Minibinder design against a STAS domain-containing protein from Planctomycetota

Target sequence: MAIKYHYLRVKDVQDVVVAEFIQSSILDETAIDRVGKEFEQLILEAATAKKLLLNFRAIEYMSSAMIGKLILLNKNCKNAKIKFKVCNVTGNILEVFQIMKIGKVIDIQKDEKSAIAAFSGPSIGKWFGLS

Starting binder sequence: DSAERIARALGAIHFALSPEEREELARILEEYADRLDALSPEEEDELLRRVSAVDPEFAPVFAELFEEMRQ

This is the structural model for those sequences.
């Protein structure tokens, strides 16, 4: 059954399901659990288009548990044959993602326009697996 | 100091940790910083044990990350 989004705003852009966080911080356990359920709904919504973009523009702070939810979303997208990308990860969050090498697993694009364009390009495996 | 830079960046990620525990996590991550995508299974297990000793909730995140890197 479809759920109502509380933490995400979802739209279609050029055959890509685009989800954007509404709040600048998502810290408590209940909010993180709800975002996890909203991520499950995103997979259902992207089942036809097979393209999902998560936009971090609003996010300034997040919990370590949210990183786990992102990795799980990426894994579930791969299993469902959905191309998954993130964009607008900036500042100290981007630095943490770089330290953790999250870019080896999740395709991180600069902004929404670059990410939309990249859905027509090579997959993350072709970039990071080939020189 | 790389550990100091990592500790500052970790300020954007909220952990249920004391300031001292956050600094210890940063020191652990500094040891692995440029090699996280090239660890042996033994090195992965050691990192997971050390992170778990500081933050049991964060260690599973690394475990999932390592599994996905192998895919």
């Amino acid at each position: 059954m479809a759920i109502k989004y509380h933490y995400l705003r979802v739209k279609d852009v050029q055959d890509v399901v685009v989800a954007e966080f509404i709040q600048s911080s998502i810290l408590d356990e209940t909010a993180i659990d709800r975002v996890g359920k909203e991520f499950e709904q995103l997979i259902l919504e992207a089942a036809t288009a097979k393209k999902l973009l998560l936009n971090f523009r609003a996010i300034e702070y997040m919990s370590s548990a949210m990183i786990g939810k992102l990795i799980l979303l990426n894994k579930n997208c791969k299993n469902a044959k959905i191309k998954f990308k993130v964009c607008n990860v900036t500042g100290n969050i981007l630095e943490v993602f770089q330290i953790m090498k999250i870019g080896k697993v999740i395709d991180i694009q600069k902004d929404e326009k670059s990410a939309i364009a990249a859905f027509s390009g090579p997959s993350i495996g072709k970039w990071f697996g080939l020189s | 100091d790389s550990a100091e830079r990592i500790a500052r960046a970790l300020g954007a990620i909220h952990f249920a940790l004391s300031p001292e525990e956050r600094e210890e996590l940063a020191r652990i991550l500094e040891e692995y910083a440029d090699r996280l995508d090239a660890l042996s299974p033994e090195e992965e297990d050691e990192l997971l044990r050390r992170v778990s000793a500081v933050d049991p909730e964060f260690a599973p995140v690394f475990a999932e990350l390592f599994e996905e890197m192998r895919q």

The structures and outcomes below are computed predictions, and no binding was measured.

1. Checked by computation, R8H with F15P looks like an upgrade on the starting binder. In a binder loop, Phe15 has no lasting hold on the target, whereas Pro15 rests against target Leu27. His8, like the arginine before it, only grazes target Asn92, and binder Ile13 trades target Ile67 for Ser63. Proline may help by stiffening the loop as well as by meeting the leucine, though its effect cannot be separated from that of His8. Both substitutions are carried forward.

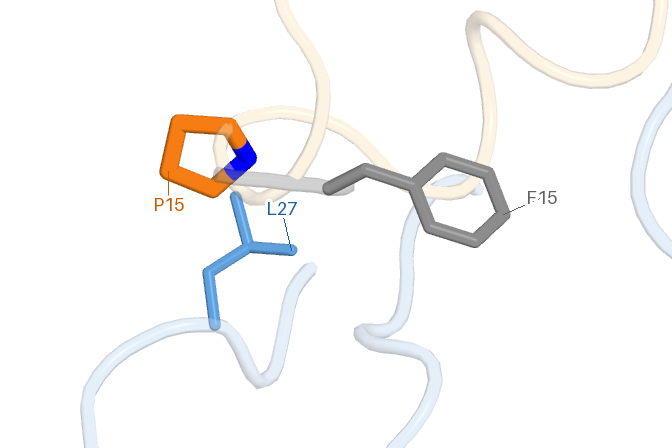
F15P beside target Leu27, with the old binder laid onto the new pose, the old side chain gray, the new one orange and target residues blue. Dashes in these pictures mark polar contacts in a single prediction; the text counts only contacts that most of the models share.

2. When it comes to F62Y with E68T, predicted binding gets much worse. In the binder's fourth helix, Glu68 lies against target Lys75 and Val105 and forms a salt bridge with Lys78. The shorter Thr68 keeps only Val105. Binder Tyr62 meets target Met100 as the phenylalanine did, but adds a hydroxyl beside a nonpolar partner. Binder Asp55 gains a hydrogen bond to target Ser64, while Val61, Leu65 and Met69 of the binder each lose some contact. Either substitution could contribute, and neither is kept.

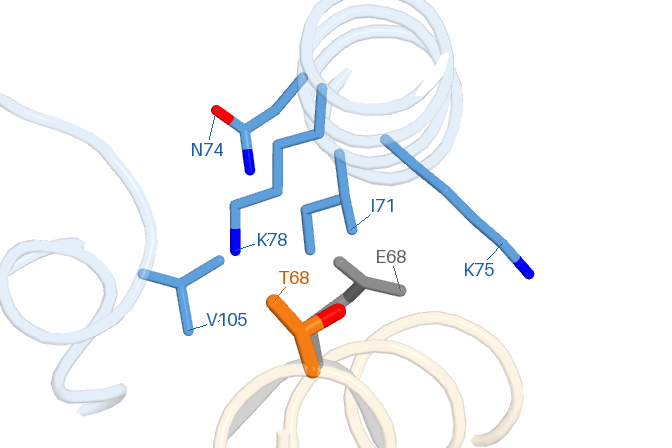
E68T among target Ile71, Asn74, Lys75, Lys78 and Val105.

3. The binder bearing D1E, E64D and L65I is predicted to underperform the running best. In the fourth helix, binder Leu65 fills a hydrophobic patch made by target Ile71, Met100, Ile102 and Val105. Ile65, which branches nearer the backbone, misses Ile102 and Val105. Shortening binder Glu64 to aspartate removes a salt bridge with target Lys75 and most of the contact with Ile71. Binder position 1 stays clear of the target, so lost reach at 64 and 65 is the likelier cause. All three are dropped.

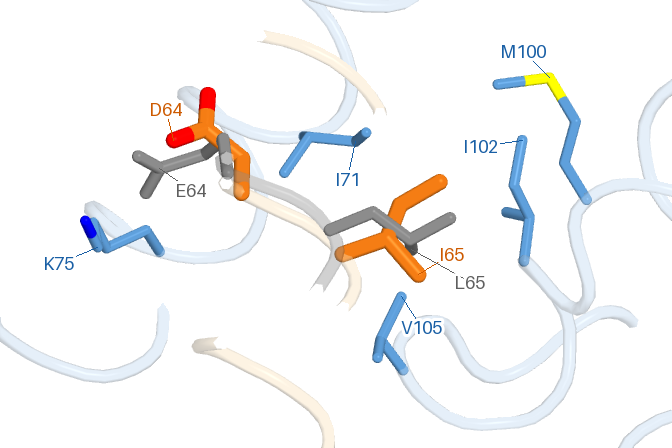
L65I and E64D with target Ile71, Lys75, Met100, Ile102 and Val105.

4. The binder is changed by E68L alone, and the model predicts impaired binding. Leu68 still meets target Val105 but gives up Lys75 and the salt bridge to Lys78. Binder Val61 also loses target Gly68, and binder Leu65 loses Val105. The site seems to suit a long side chain with a polar tip, whose stem can cover nonpolar surface while its end sits among the lysines. Glu68 stays.

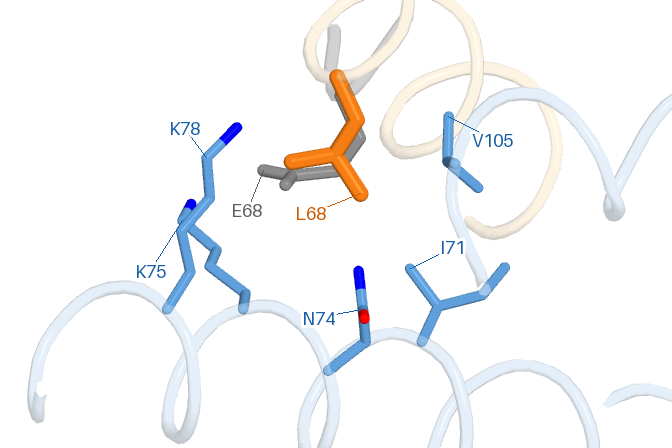
E68L among target Ile71, Asn74, Lys75, Lys78 and Val105.

5. The H14A variant is expected to bind more strongly than the running best. Binder His14, in the loop after the first helix, only brushes target Leu27, and Ala14 makes no consistent contact. The changes lie around it: binder Ile13 exchanges packing against target Ser63 and Ser64 for a backbone hydrogen bond with Ser64, binder Ala9 reaches target Asn92, and binder Ala12 lets go of Ile93. Removing the ring plausibly lets the backbone settle into a better position. H14A is carried forward.

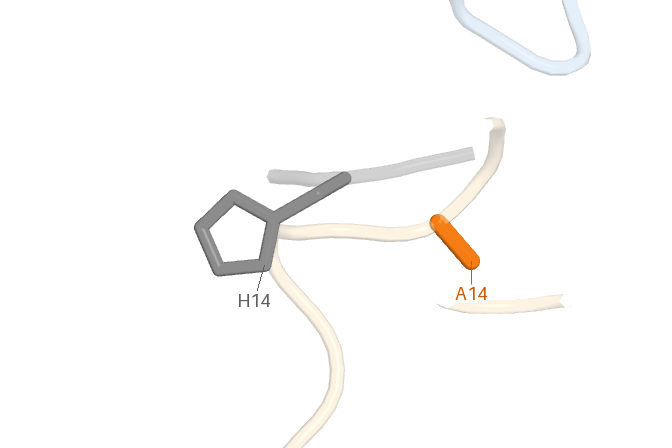
H14A, with no target residue close enough to be drawn.

6. Checked in silico, I6Y with A33F looks like a large downgrade. Binder Tyr6, in the first helix, meets target Ile99 just as Ile6 did. In the second helix, binder Ala33 skims target Ile99 and Lys101, while Phe33 presses on Ile99. Binder Ala9 loses target Asn92. The contacts do little to explain so large a drop, although two aromatic rings converging on Ile99 may crowd it. Neither substitution is kept.

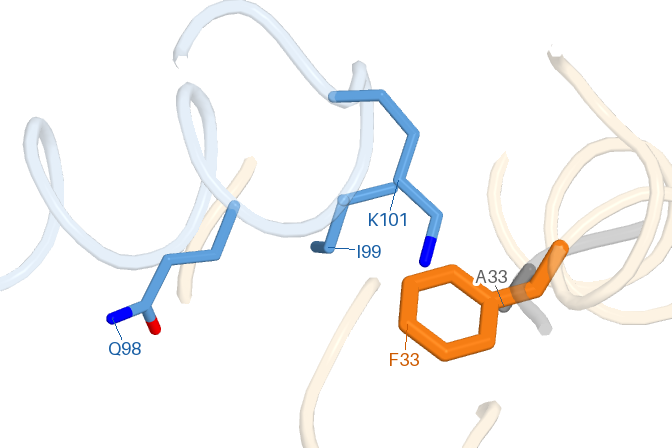
A33F near target Gln98, Ile99 and Lys101.

7. With A33Q, predicted binding stays about where it was. Binder Gln33 loses the alanine's faint contacts with target Ile99 and Lys101, and Lys101 shifts its contact from binder Leu36 to Asp37. Position 33 appears to contribute little directly, and a flexible polar side chain can probably turn toward solvent. The running best keeps Ala33.

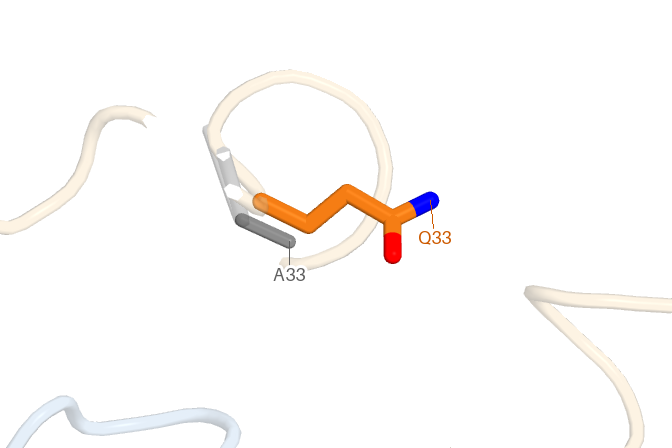
A33Q, with no target residue near enough to be drawn.

8. The binder bearing I13M, P15I and E64Q falls far below the running best in the prediction. At the end of the first helix, binder Met13 lies against target Ser64, Ile67 and Val96, but lacks the isoleucine's contact with Met62 and its backbone hydrogen bond with Ser64. Binder Ile15 loses the proline's hold on target Leu27. Binder Gln64 only skirts target Gly68, Ile71 and Leu72, where the glutamate sat against Ile71. A displaced loop is a plausible cause, but no single substitution can be blamed. All are discarded.

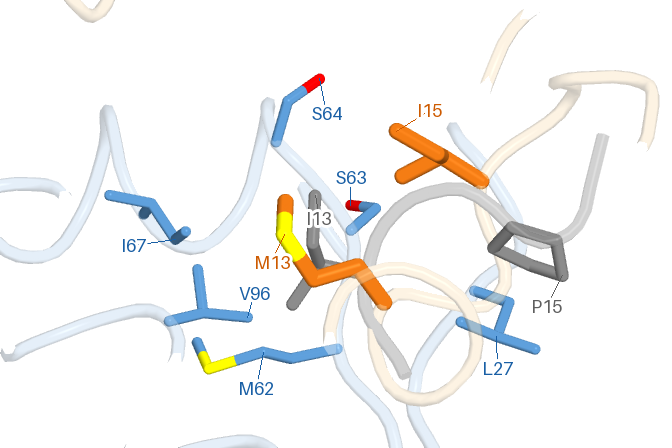
I13M and P15I with target Leu27, Met62, Ser63, Ser64, Ile67 and Val96.

9. The binder is changed by I13V, S52R and E64L, and what follows is a predicted enhancement of binding. Binder Val13 keeps the backbone hydrogen bond with target Ser64 and the contact with Val96, and trades Met62 for Ile67. Binder Leu64 covers target Gly68 as well as Ile71; glycine leaves a hollow on a helix that a nonpolar side chain can fill. Binder position 52, in the third helix, stays away from the target. Binder Ala12, Phe58 and Glu68 pick up target Ile93, Ile67 and Ile71 respectively. The gain probably reflects closer hydrophobic packing, though the credit cannot be divided. All three are carried forward.

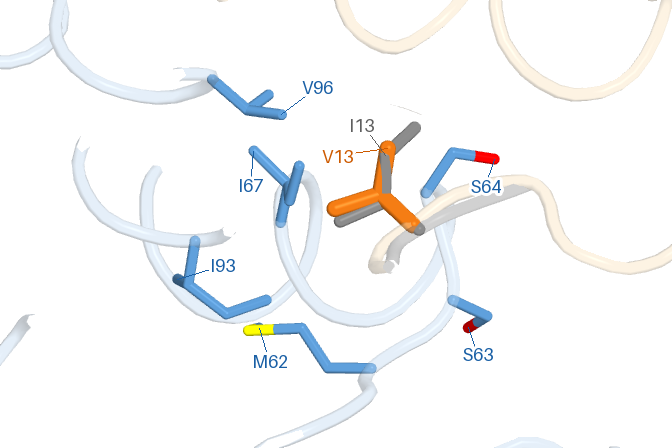
I13V among target Met62, Ser63, Ser64, Ile67, Ile93 and Val96.

10. The L65R variant is modelled to bind less strongly than the running best. Binder Arg65 hydrogen-bonds to the backbone of target Met100 and Lys101, but abandons the leucine's packing with Ile71, Met100, Ile102 and Val105. Binder Phe58 also loses target Ile67. The new polar bonds apparently do not pay for leaving the hydrophobic patch unfilled. Leu65 stays.

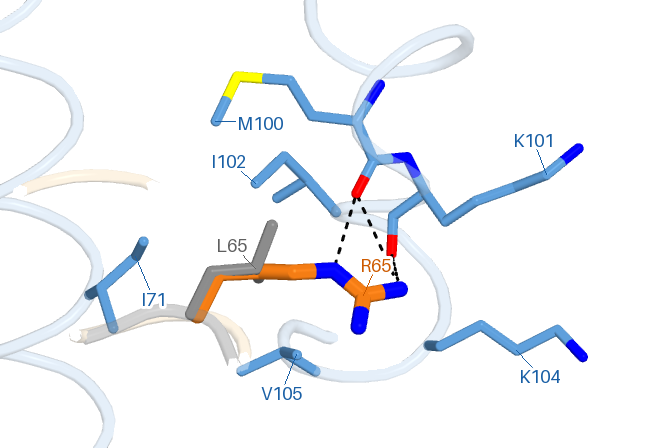
L65R with target Ile71, Met100, Lys101, Ile102, Lys104 and Val105.

11. Checked in the model, the combination of L29F, V61I and L65F looks like a severe downgrade. Binder Phe29, in the second helix, keeps the leucine's contact with target Ile99. In the fourth helix, binder Ile61 holds target Ser64 and Ile67 but loses Gly68. Binder Phe65 keeps target Ile102 and Val105 and reaches Lys101, at the expense of Ile71 and Met100. All three side chains are larger, which suggests that added bulk disturbs a close fit. None is kept.

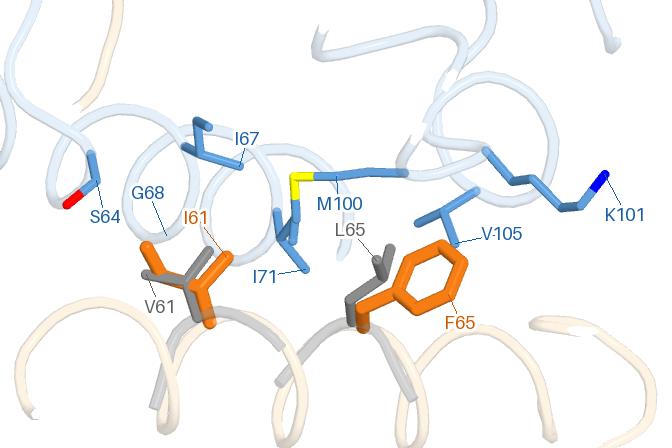
V61I and L65F with target Ser64, Ile67, Gly68, Ile71, Met100, Lys101 and Val105.

12. When it comes to L36A with E68D, computed binding gets worse. In a binder loop, Ala36 loses the leucine's contact with target Met100 and only grazes Lys104, while neighbouring Asp37 loses its salt bridge to Lys104. Binder Asp68 keeps target Val105 and hydrogen-bonds to Asn74, but loses Ile71 and the salt bridges that Glu68 now makes with Lys75 and Lys78. Binder Tyr32 gains contacts with target Met100 and Lys101, evidently without making up the difference. Both shortened side chains may contribute, and both are dropped.

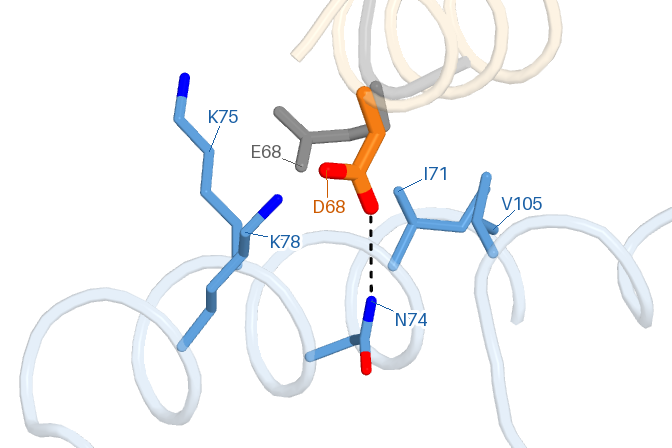
E68D among target Ile71, Asn74, Lys75, Lys78 and Val105.

13. The binder bearing L10Y is predicted to underperform the running best by a wide margin. Leucine and tyrosine at this position in the first helix both make only glancing contact with target Val96, and the one loss is between binder Phe58 and target Ile67. That hardly explains the result. Leu10 may support the binder's own core, where a larger, more polar residue could shift the helices. It is retained.

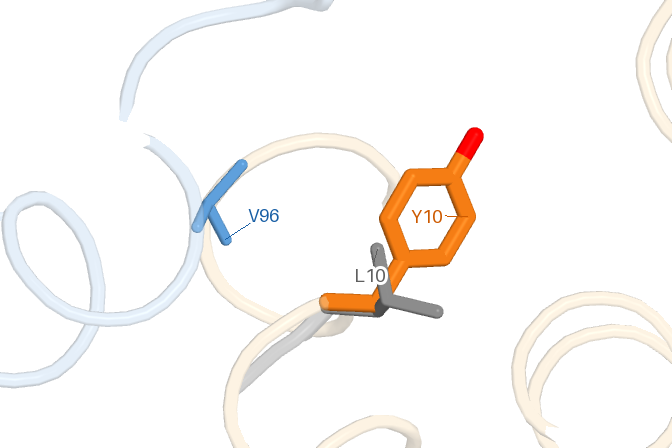
L10Y beside target Val96.

14. The binder is changed by R5E, E67D and E68Q, with essentially no net effect on predicted binding. Binder Glu5, in the first helix, loses the arginine's salt bridge with target Glu95, and binder Asp1 now sits near that same negative charge. Binder Asp67 loses the salt bridge with target Lys75. Gln68 forms no salt bridges but still lies against target Ile71, Lys75 and Val105. These charge pairs therefore seem dispensable, and length with a polar end may matter more than charge at binder position 68. The running best is unchanged.

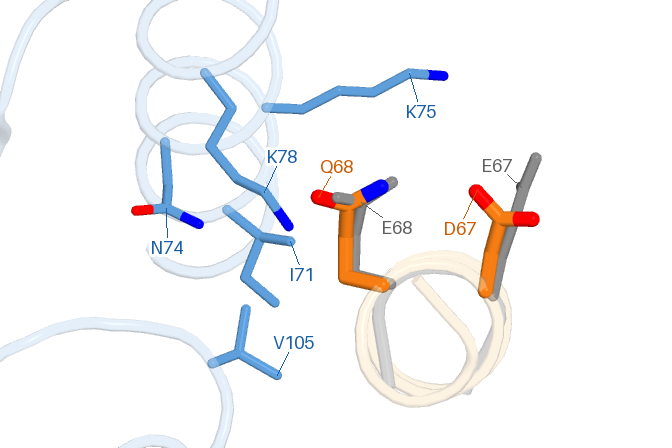
E68Q and E67D with target Ile71, Asn74, Lys75, Lys78 and Val105.

15. The variant with V13L and L64M is expected to bind less strongly than the running best. Binder Leu13 loses the backbone hydrogen bond with target Ser64 and the firm contacts with Ile67 and Val96, and only brushes the surface. Binder Met64 keeps target Gly68 and Ile71 and adds Leu72, but binder Glu68 loses Ile71 and its salt bridge to Lys75. Position 13 may need a side chain that branches next to the backbone, as valine and isoleucine do, although Met64 could share the blame. Neither is kept.

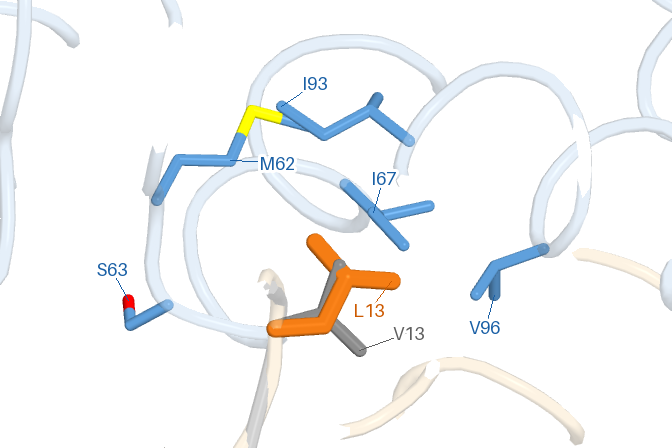
V13L among target Met62, Ser63, Ile67, Ile93 and Val96.

16. Checked by computation, I6T looks like a wash. Binder Thr6 keeps only a light touch on target Ile99, where Ile6 sat firmly, and the other contacts hold. This contact appears to add little, so the position tolerates a smaller, more polar residue. Ile6 stays.

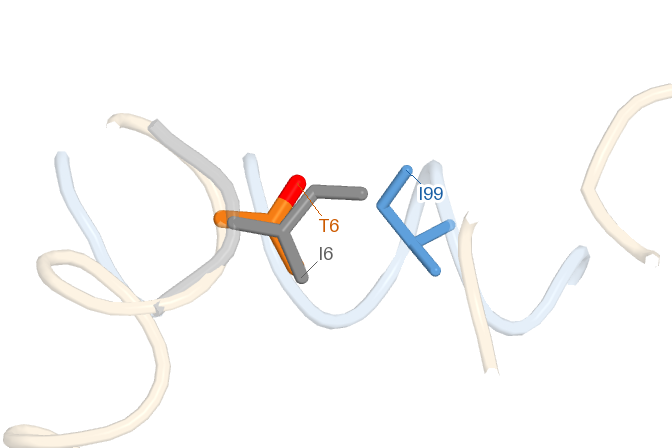
I6T beside target Ile99.

The best design overall comes from step 9 and carries R8H, I13V, H14A, F15P, S52R and E64L. It is predicted to bind far better than the starting binder, and its interface is modelled with confidence.

Final binder sequence: DSAERIAHALGAVAPALSPEEREELARILEEYADRLDALSPEEEDELLRRVRAVDPEFAPVFALLFEEMRQ

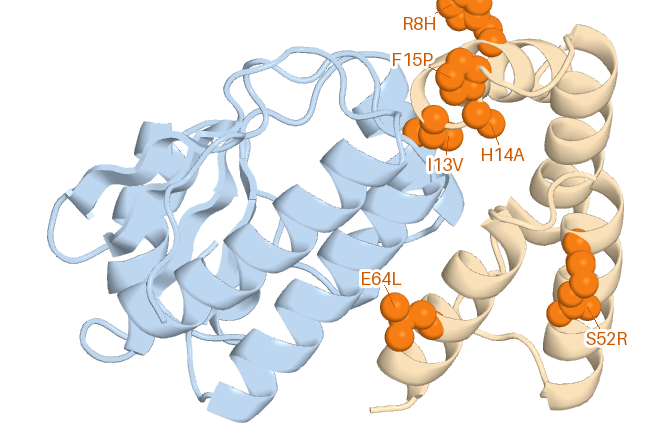
The whole final complex, with the target pale blue, the binder pale orange and the side chains that differ from the start as orange spheres.

The predictions favor a binder that covers the target's hydrophobic face with closely fitted side chains. The fourth helix carries much of this interface. Binder Leu65 spans target Ile71, Met100, Ile102 and Val105, and no design that replaces it does as well. Binder Val61 and Leu64 fit over target Gly68, while binder Phe58, Phe62 and Leu36 gather around target Met100. At binder position 68 the predictions favor a long, polar-tipped residue, glutamate or glutamine, beside target Lys75.

At the end of the first helix, they favor backbone hydrogen bonds from binder Ala12 to target Met62 and from binder position 13 to target Ser64. These go with valine or isoleucine at 13, a small residue at 14 and proline at 15 against target Leu27. The salt bridges of binder Arg5 and Glu67 and the contact of Ile6 look less important.

The predictions argue against tyrosine at binder position 10, arginine at 65, and leucine or a short side chain at 68. They also discourage new aromatic bulk around target Ile99 and Met100, though those substitutions are seen only in combination.